The target was a putative bacterial 3-methyladenine DNA glycosylase, a type of enzyme that removes alkylated bases from DNA. The site in question combined several loops with parts of strands and the start of a helix, and the binder was a 78-residue minibinder.

Target sequence: MRSHPELGPLLSGDVVQAARGLLGCTLVHRQPDGTELSGRIVETEAYHQREPGCHAFKGRTARNETMFGRAGLLYVYLIYGMYHCANIVCGNEDVAAAVLVRALEPPAGSGLRSQGPGLLCRALGLDRSHDGLDLLNPASAVRLVRGQTGTDERIASSRRIGFSFEDDLDWRFFVDGNPHVSKGKPGQVVKRKPRK

Starting binder sequence: MVYKKMEEIMIKKSEEDSEKMQKYLGDDFAEIFDDFYNKGLIKIDSDGNVTKLPKKFLKRISKLVKEKLGIDIEKLLQ

Predicted starting complex, target first:
């Protein structure tokens, strides 16, 4: 396991820079039996409380409380009562900003499916019990390991995925061409035409 | 329409219903949900509630339930 240099400055800064810089880092979940589940981050999205795509746009709630914590906290929320999404809190305390991890590249030969926000949480065994863990604390069961994309890997950006409104922020980042990037299509709002 | 009724039921499901779905349908449901979610086809509000489930998703779930549990949802809802 490599050391954890300089993730603090990355995550304490601008959330868009953090979303880009997290590509190539590894999420690790140490199981109670000492084995580790892991995956390399290959797709992220940035969120900030001042834009309408963010959970915190209308303010602090019990559901989004972790998002207002210090940089480096893991923020896990549940959608549809069945799907966990894992986020990395960024920026200053009391300002909600976070990076959604959308896909991981799993270890070669593992057979894990981690090319989507819910899939990667299932692959790593992440759920609501991990909400609020400090990813930068080496004693934490869930942590980040610093890494970077290879010299032959290209980072691309796009609009974010899955909004019911037209998102105008290019705050989705991914390793272009990587087969473990999710298959979502960015920026396309389904518009319903009047039938009459 | 059967799928309109199915959509209403699935959107209104309780947490207990969600736990049962995870227990009985497992990873296959999660993979289908993630596939449609990753394509931006499932709409979710800021509170984490699903507000729209496309017909193709509902058809895939109907098939899964029939395969795993032997229940024909389309027949039950007609």
């Amino acid at each position: 396991m490599r050391s954890h240099p300089e993730l603090g400055p990355l995550l304490s800064g601008d959330v868009v820079q953090a979303a880009r810089g997290l590509l190539g880092c590894t999420l690790v979940h140490r199981q109670p039996d000492g084995t580790e589940l892991s995956g390399r981050i290959v797709e992220t999205e940035a969120y900030h409380q001042r834009e309408p795509g963010c959970h915190a746009f209308k303010g602090r709630t019990a559901r989004n409380e972790t998002m207002f914590g210090r940089a480096g906290l893991l923020y896990v929320y549940l959608i549809y009562g069945m799907y966990h999404c894992a986020n990395i809190v960024c920026g200053n305390e009391d300002v909600a900003a976070a990076v959604l991890v959308r896909a991981l590249e799993p270890p070669a030969g593992s057979g894990l499916r981690s090319q989507g926000p819910g899939l990667l949480c299932r692959a790593l065994g992440l759920d609501r019990s991990h909400d609020g863990l400090d990813l930068l604390n080496p004693a934490s069961a869930v942590r980040l390991v610093r890494g970077q994309t290879g010299t032959d890997e290209r980072i691309a950006s796009s609009r974010r995925i899955g909004f019911s409104f037209e998102d105008d922020l290019d705050w989705r980042f991914f390793v272009d061409g990587n087969p473990h990037v999710s298959k979502g299509k960015p920026g396309q709002v389904v518009k319903r035409k009047p039938r009459k | 329409m059967v799928y309109k009724k199915m959509e209403e039921i699935m959107i209104k499901k309780s947490e207990e219903d969600s736990e049962k779905m995870q227990k009985y349908l497992g990873d296959d449901f999660a993979e289908i949900f993630d596939d449609f979610y990753n394509k931006g086809l499932i709409k979710i509000d800021s509170d984490g509630n699903v507000t729209k489930l496309p017909k193709k998703f509902l058809k895939r779930i109907s098939k899964l339930v029939k395969e795993k549990l032997g229940i024909d949802i389309e027949k039950l809802l007609q």

On the target, Ile79, Tyr80, Met82 and Tyr83 formed a largely hydrophobic patch. The site also included Gly116 through Leu119, where a loop ran into a helix, the positively charged Arg102, Arg113 and Arg122, and a loop from Ile161 to Ser164. The starting binder met this surface mainly with its second helix. All structures and binding outcomes here came from a structure prediction model, and none was measured in an experiment. Each mutant was made from the best design so far and compared with it.

The first mutant had glycine in place of Asp34, in the binder's second helix. The aspartate had rested against the target's Gly116 and hydrogen-bonded to the backbone of Gly118 and Leu119. This mutant ranked lower. Glycine only grazed the target's Tyr83, and those hydrogen bonds were gone. Backbone NH groups at the start of a helix lack partners within it, so a carboxylate probably suited this spot.

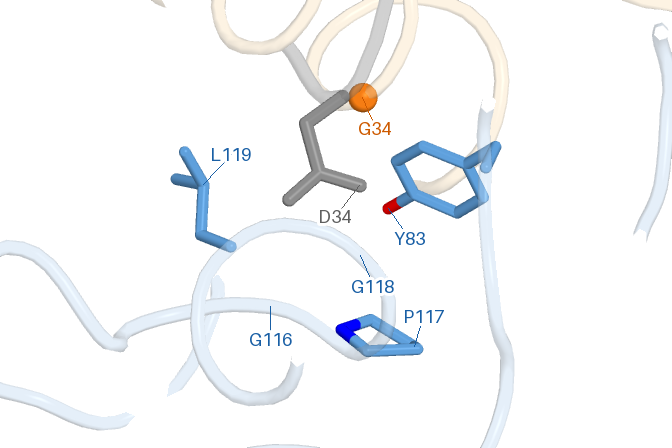
Glycine (new, orange) in place of the binder's Asp34 (old, gray), with the target's Tyr83 and Gly116 through Leu119 in blue. Only one of the repeated predictions is pictured each time, with dashes for its possible hydrogen bonds; the text counts only contacts that most of the models share.

Serine in place of Phe33 changed the neighbouring binder residue, whose ring had lain against the target's Ile79, Tyr80 and Tyr83. The mutation was predicted to be very harmful, and the binder could no longer be placed with confidence. A small polar side chain presumably could not cover the hydrophobic surface that the ring had buried.

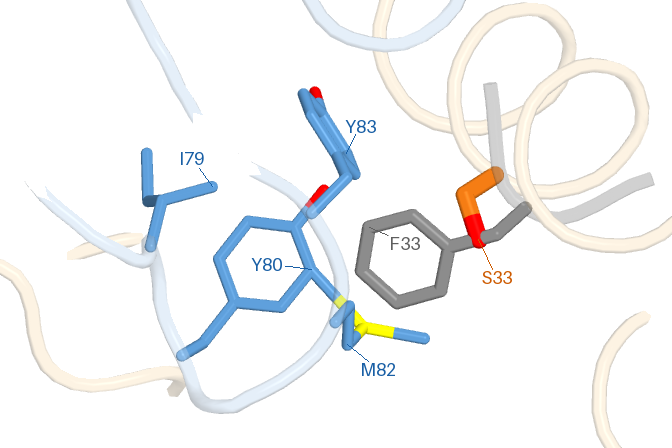
Serine in place of the binder's Phe33, with the target's Ile79, Tyr80, Met82 and Tyr83.

Next came arginine in place of Lys52, a binder loop residue with no consistent contact with the target. The ranking hardly moved. Arginine found no lasting partner either, as might be expected when one positive side chain replaces another outside the interface, and the lysine was kept.

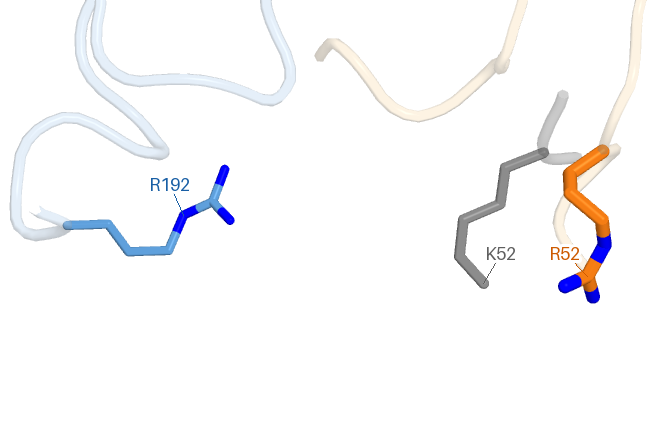
Arginine in place of the binder's Lys52, with the target's Arg192.

In the binder's second helix, Asn38 hydrogen-bonded to the target's Arg102. Glutamate in place of Asn38 was predicted to be harmless, ranking about level with the start. It formed a salt bridge with that arginine, leaned on the target's Ile161 and made a backbone-to-backbone hydrogen bond with Gly162. The cost of stripping water from a charged group may have offset these contacts. The mutation was not carried forward.

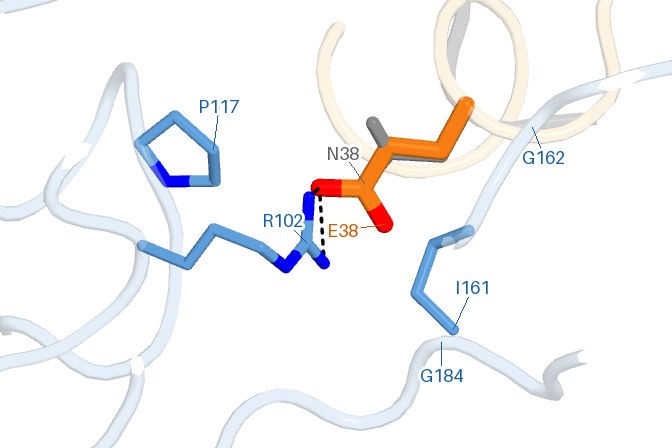
Glutamate in place of the binder's Asn38, with the old binder laid onto the new pose beside the target's Arg102, Ile161 and Gly162.

Methionine in place of Asp34 put a long nonpolar side chain where the binder had met the target's Gly116 and the backbone of Gly118 and Leu119. The mutant ranked far lower and yielded no reliable pose. Methionine cannot reproduce a carboxylate's hydrogen bonds, and its bulk may explain why it fared worse than glycine.

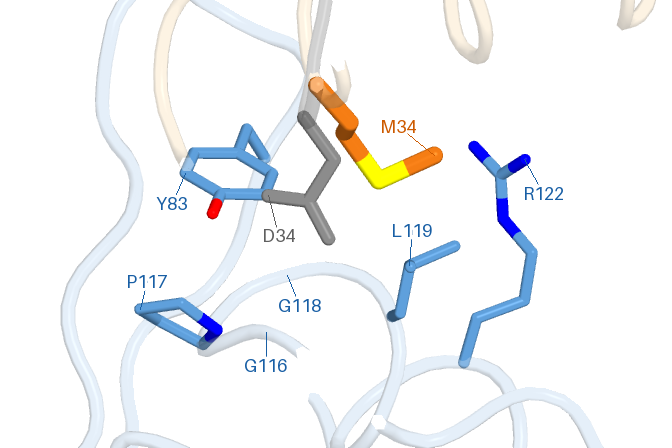
Methionine in place of the binder's Asp34, with the target's Tyr83, Gly116 through Leu119, and Arg122.

Valine in place of Leu53 shortened a binder loop residue that had only brushed the target's Tyr80. This mutation was predicted to be helpful, and the mutant became the best design so far. Valine had no regular target contact, but the binder's contacts with Tyr80 changed elsewhere. Tyr3 gained a hydrogen bond through its backbone, and Met6 and Glu7 settled against the tyrosine, while Met10 lost its hydrogen bond and Lys13 lost contact. The benefit was probably indirect, with the smaller side chain letting the first helix sit differently.

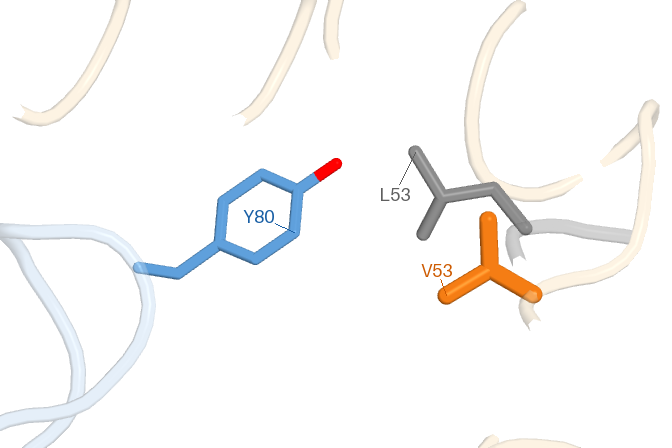
Valine in place of the binder's Leu53, with the target's Tyr80.

With Val53 retained, the next mutant carried glutamate in place of Leu58, a residue of the binder's third helix that also lay at the fringe of the target's Tyr80. It ranked higher, so the best design so far now held both Val53 and Glu58. Glutamate made no persistent target contact. The binder's Gln22 gained a hydrogen bond to the backbone of the target's Met82, while its Tyr3 and Met6 gave up their contacts with Tyr80. A small adjustment of the helices is plausible, but the contacts did not clearly explain the gain.

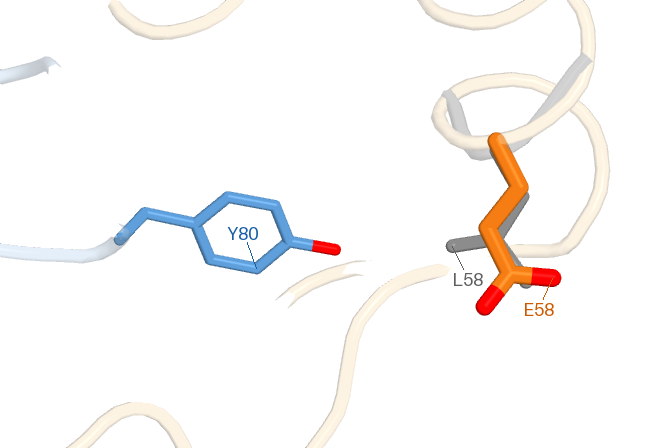
Glutamate in place of the binder's Leu58, with the target's Tyr80.

Glutamate in place of Lys43 reversed the charge of a binder loop residue that had lain along the target's Phe163 and Ser164. The result ranked far lower. Glutamate kept only the contact with Ser164, and the binder's Gln22 lost its hydrogen bond to the target's Met82. Lysine's long hydrocarbon stem and positive tip may both suit an aromatic neighbour, although this mutation could not separate length from charge.

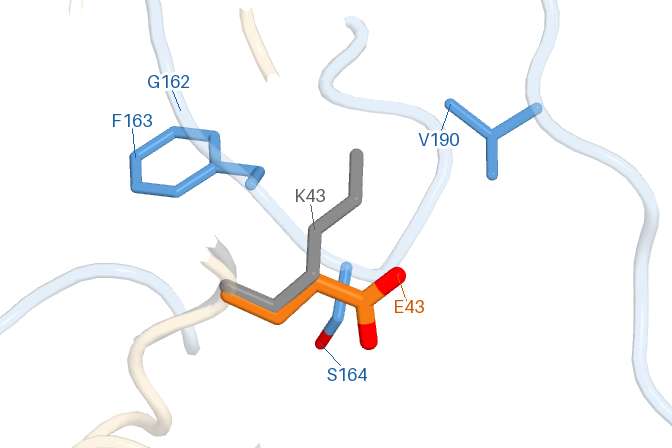
Glutamate in place of the binder's Lys43, with the target's Gly162, Phe163 and Ser164.

Phe29, in the binder's second helix, nestled among the target's Tyr80, Met82 and Tyr83. Histidine in place of Phe29 was predicted to be strongly harmful, leaving the binder's position uncertain. Histidine is aromatic too, but it is smaller and much more polar, which suggests that this patch needed more from its partner than a flat ring.

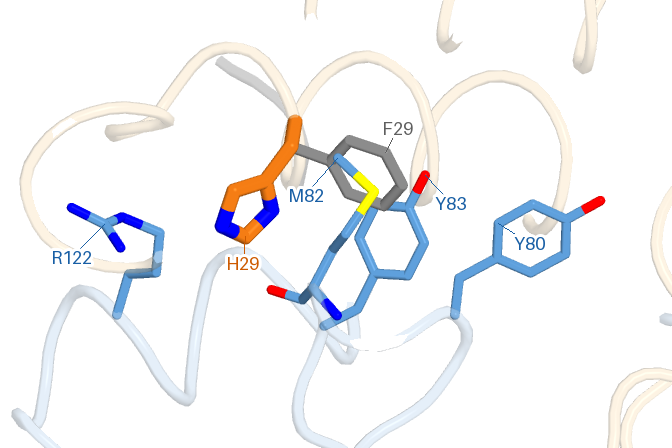
Histidine in place of the binder's Phe29, with the target's Tyr80, Met82, Tyr83 and Arg122.

A turn earlier in that helix, valine in place of Leu25 altered a residue in marginal contact with the target's Met82. The mutant ranked about the same and was set aside. Valine made fuller contact with Met82, but the binder lost the packing of Ile11 against the target's Tyr80, that of Glu31 against Arg113, and the hydrogen bond from Gln22 to Met82. Gains and losses may have cancelled.

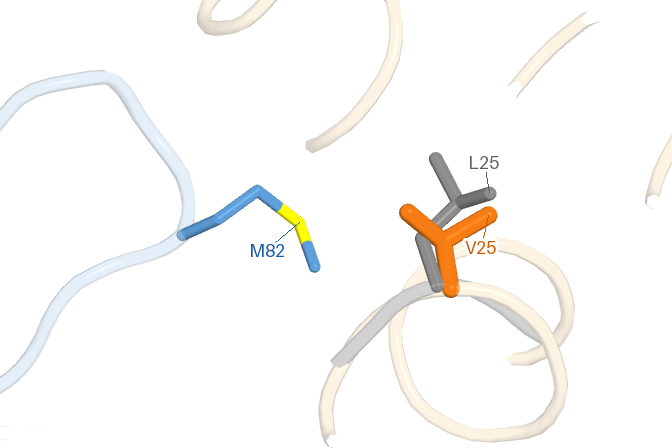
Valine in place of the binder's Leu25, with the target's Met82.

Leucine in place of Gly48 added a side chain to a binder loop position whose backbone had hydrogen-bonded to the target's Arg63. The mutation was predicted to be harmless but brought no advantage, and glycine stayed. Leucine reached the target's His55, Arg63 and Tyr77. The binder's Lys43 and Ile44 gained contacts with the target's Phe163 backbone and Ile79, respectively, while its Phe29 came away from Tyr83. New contact around the loop was perhaps paid for at the hydrophobic patch.

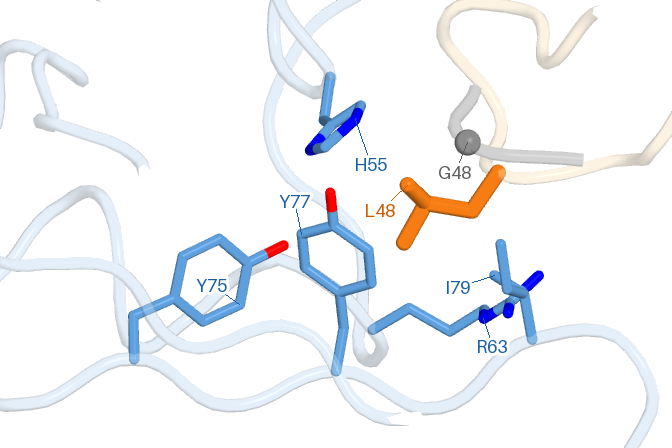
Leucine in place of the binder's Gly48, with the target's His55, Arg63, Tyr77 and Ile79.

In the same binder loop, Ser46 skimmed the target's Pro52, Cys54, His55, Phe57 and Lys58. Alanine in place of Ser46 left the ranking essentially unchanged and was not adopted. Its backbone hydrogen-bonded to that of the target's His55, and the binder's Met6 returned to the target's Tyr80. The serine hydroxyl apparently contributed little.

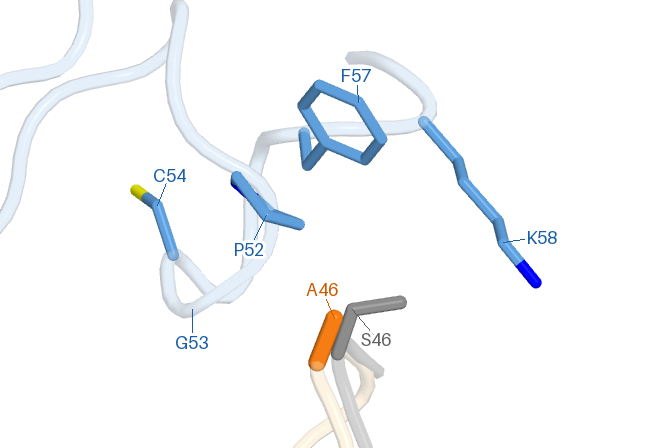
Alanine in place of the binder's Ser46, with the target's Pro52, Cys54, Phe57 and Lys58.

Glycine in place of Met21 came next, at a position in the binder's second helix that had pressed against the target's Met82. This mutant ranked much lower. Glycine scarcely reached Met82, and although the binder's Leu25 took up contact there, its Met10 and Ser14 lost their hold on the target's Tyr80 and Gly81, respectively. Lost hydrophobic packing probably mattered, and glycine's flexibility may also have loosened the helix.

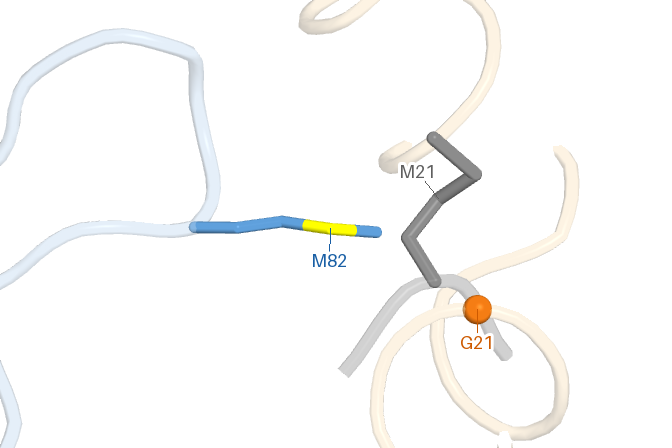
Glycine in place of the binder's Met21, with the target's Met82.

Further along that helix, the binder's Tyr37 spanned the target's Tyr83, Pro117, Ile161 and Gly162. Aspartate in place of Tyr37 was predicted to be harmful. It made only glancing contact with the target's Tyr83, Arg102 and Ile161. Despite some new packing elsewhere, the binder's Gln22 and Ile44 lost their hydrogen bonds to the target's Met82 and Gly162. A short charged side chain seemed unable to fill the mostly nonpolar space left by the ring.

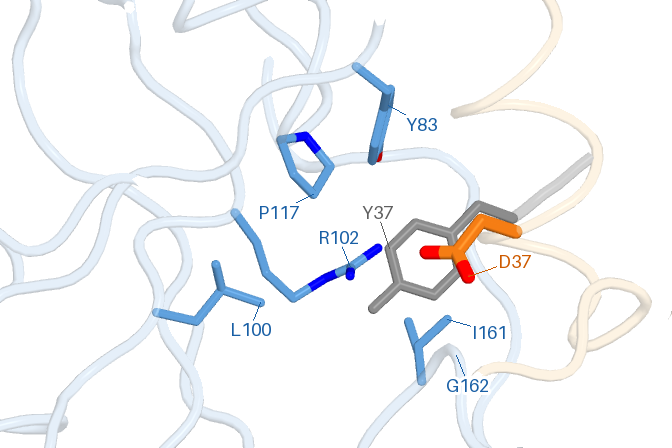
Aspartate in place of the binder's Tyr37, with the target's Tyr83, Arg102, Pro117, Ile161 and Gly162.

Another mutant had tyrosine in place of Asp34. In the best design so far, this binder aspartate fitted against the target's Tyr83 and Gly116 through Leu119, hydrogen-bonding to Tyr83 and to the backbone of Gly118 and Leu119. The mutant ranked far lower, and no dependable arrangement of the complex emerged. The ring was probably too large for the niche, besides lacking the negative charge.

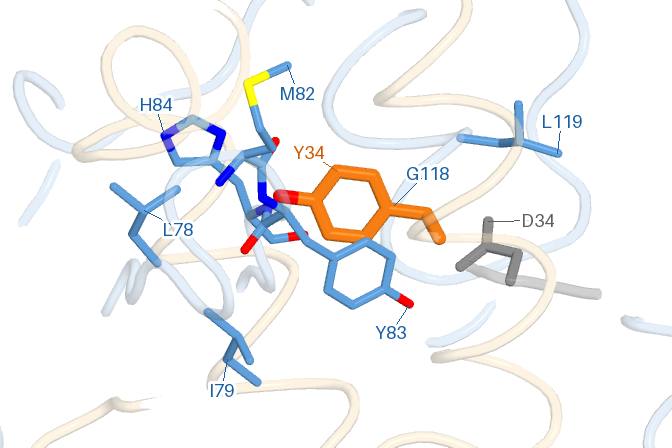
Tyrosine in place of the binder's Asp34, laid onto the earlier design's pose, with the target's Met82, Tyr83, His84, Gly118 and Leu119.

Threonine in place of Asp34 presented a small polar side chain to the same target residues, Tyr83 and Gly116 through Leu119. It was predicted to be very harmful, with no trustworthy placement of the binder. Being small and polar was apparently not enough. Threonine lacks the carboxylate and branches close to the backbone, so it may have crowded a space that glycine merely left empty.

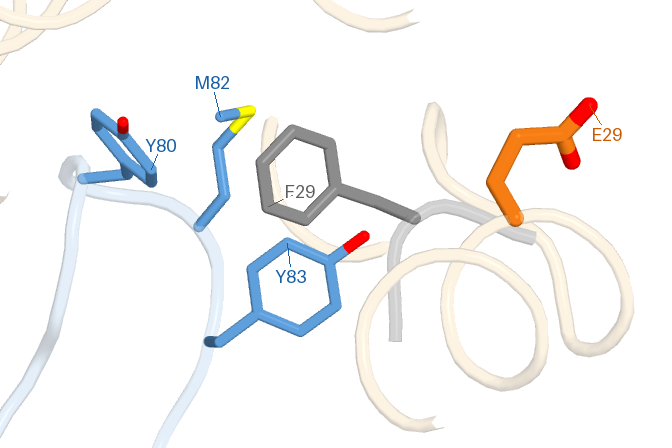
Glutamate in place of the binder's Phe29, the mutation described next, with the target's Tyr80, Met82 and Tyr83.

Between the tyrosine and threonine mutants came one with glutamate in place of Phe29, the binder ring that lay among the target's Tyr80, Met82 and Tyr83. It too ranked far lower and could not be positioned confidently. As with histidine, the likely cause was a polar group facing a hydrophobic surface, here with the added cost of burying a charge.

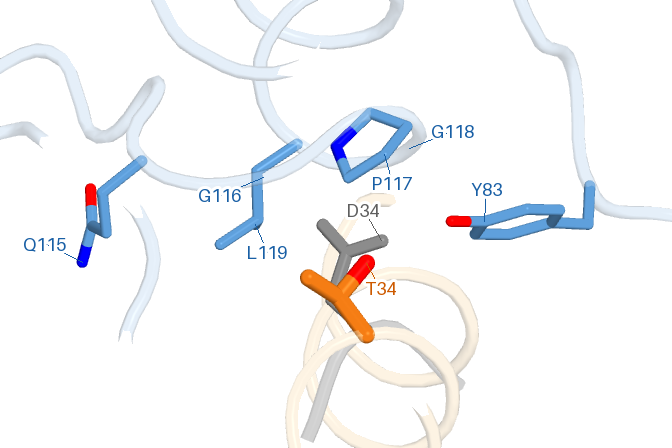
Threonine in place of the binder's Asp34, laid onto the earlier design's pose, with the target's Tyr83 and Gln115 through Leu119.

The best design overall carried valine in place of Leu53 and glutamate in place of Leu58. It ranked far higher than the start, and its interface was predicted with confidence.

Final binder sequence: MVYKKMEEIMIKKSEEDSEKMQKYLGDDFAEIFDDFYNKGLIKIDSDGNVTKVPKKFEKRISKLVKEKLGIDIEKLLQ

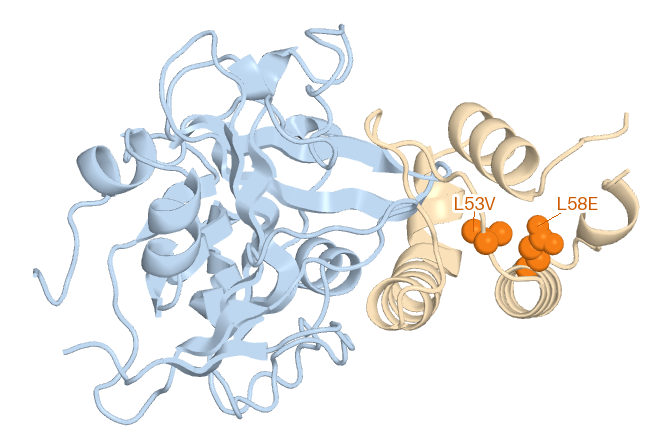
The whole final complex, with the target in pale blue, the binder in pale orange and the side chains that differ from the start as orange spheres.

For this target, the predictions favored an interface carried by the binder's second helix. They favored hydrophobic rings at Phe29 and Phe33 against the target's Tyr80 and Tyr83, a substantial nonpolar side chain at Met21 against the target's Met82, and a large ring at Tyr37 reaching the target's Pro117 and Ile161. At binder position 34 they preferred aspartate, bonded to the backbone at the start of the target's helix, over every replacement tried. In the binder's loop they preferred Lys43 to glutamate beside the target's Phe163.

Binder positions 25, 38, 46, 48 and 52 each tolerated the one mutation tried, though added contacts did not raise the ranking. The gains came from valine at 53 and glutamate at 58, neither in regular contact with the target. The predictions therefore favored adjusting residues just outside the interface while avoiding polar replacements for the central rings, glycine at position 21, a negative charge at 43 and loss of the carboxylate at 34.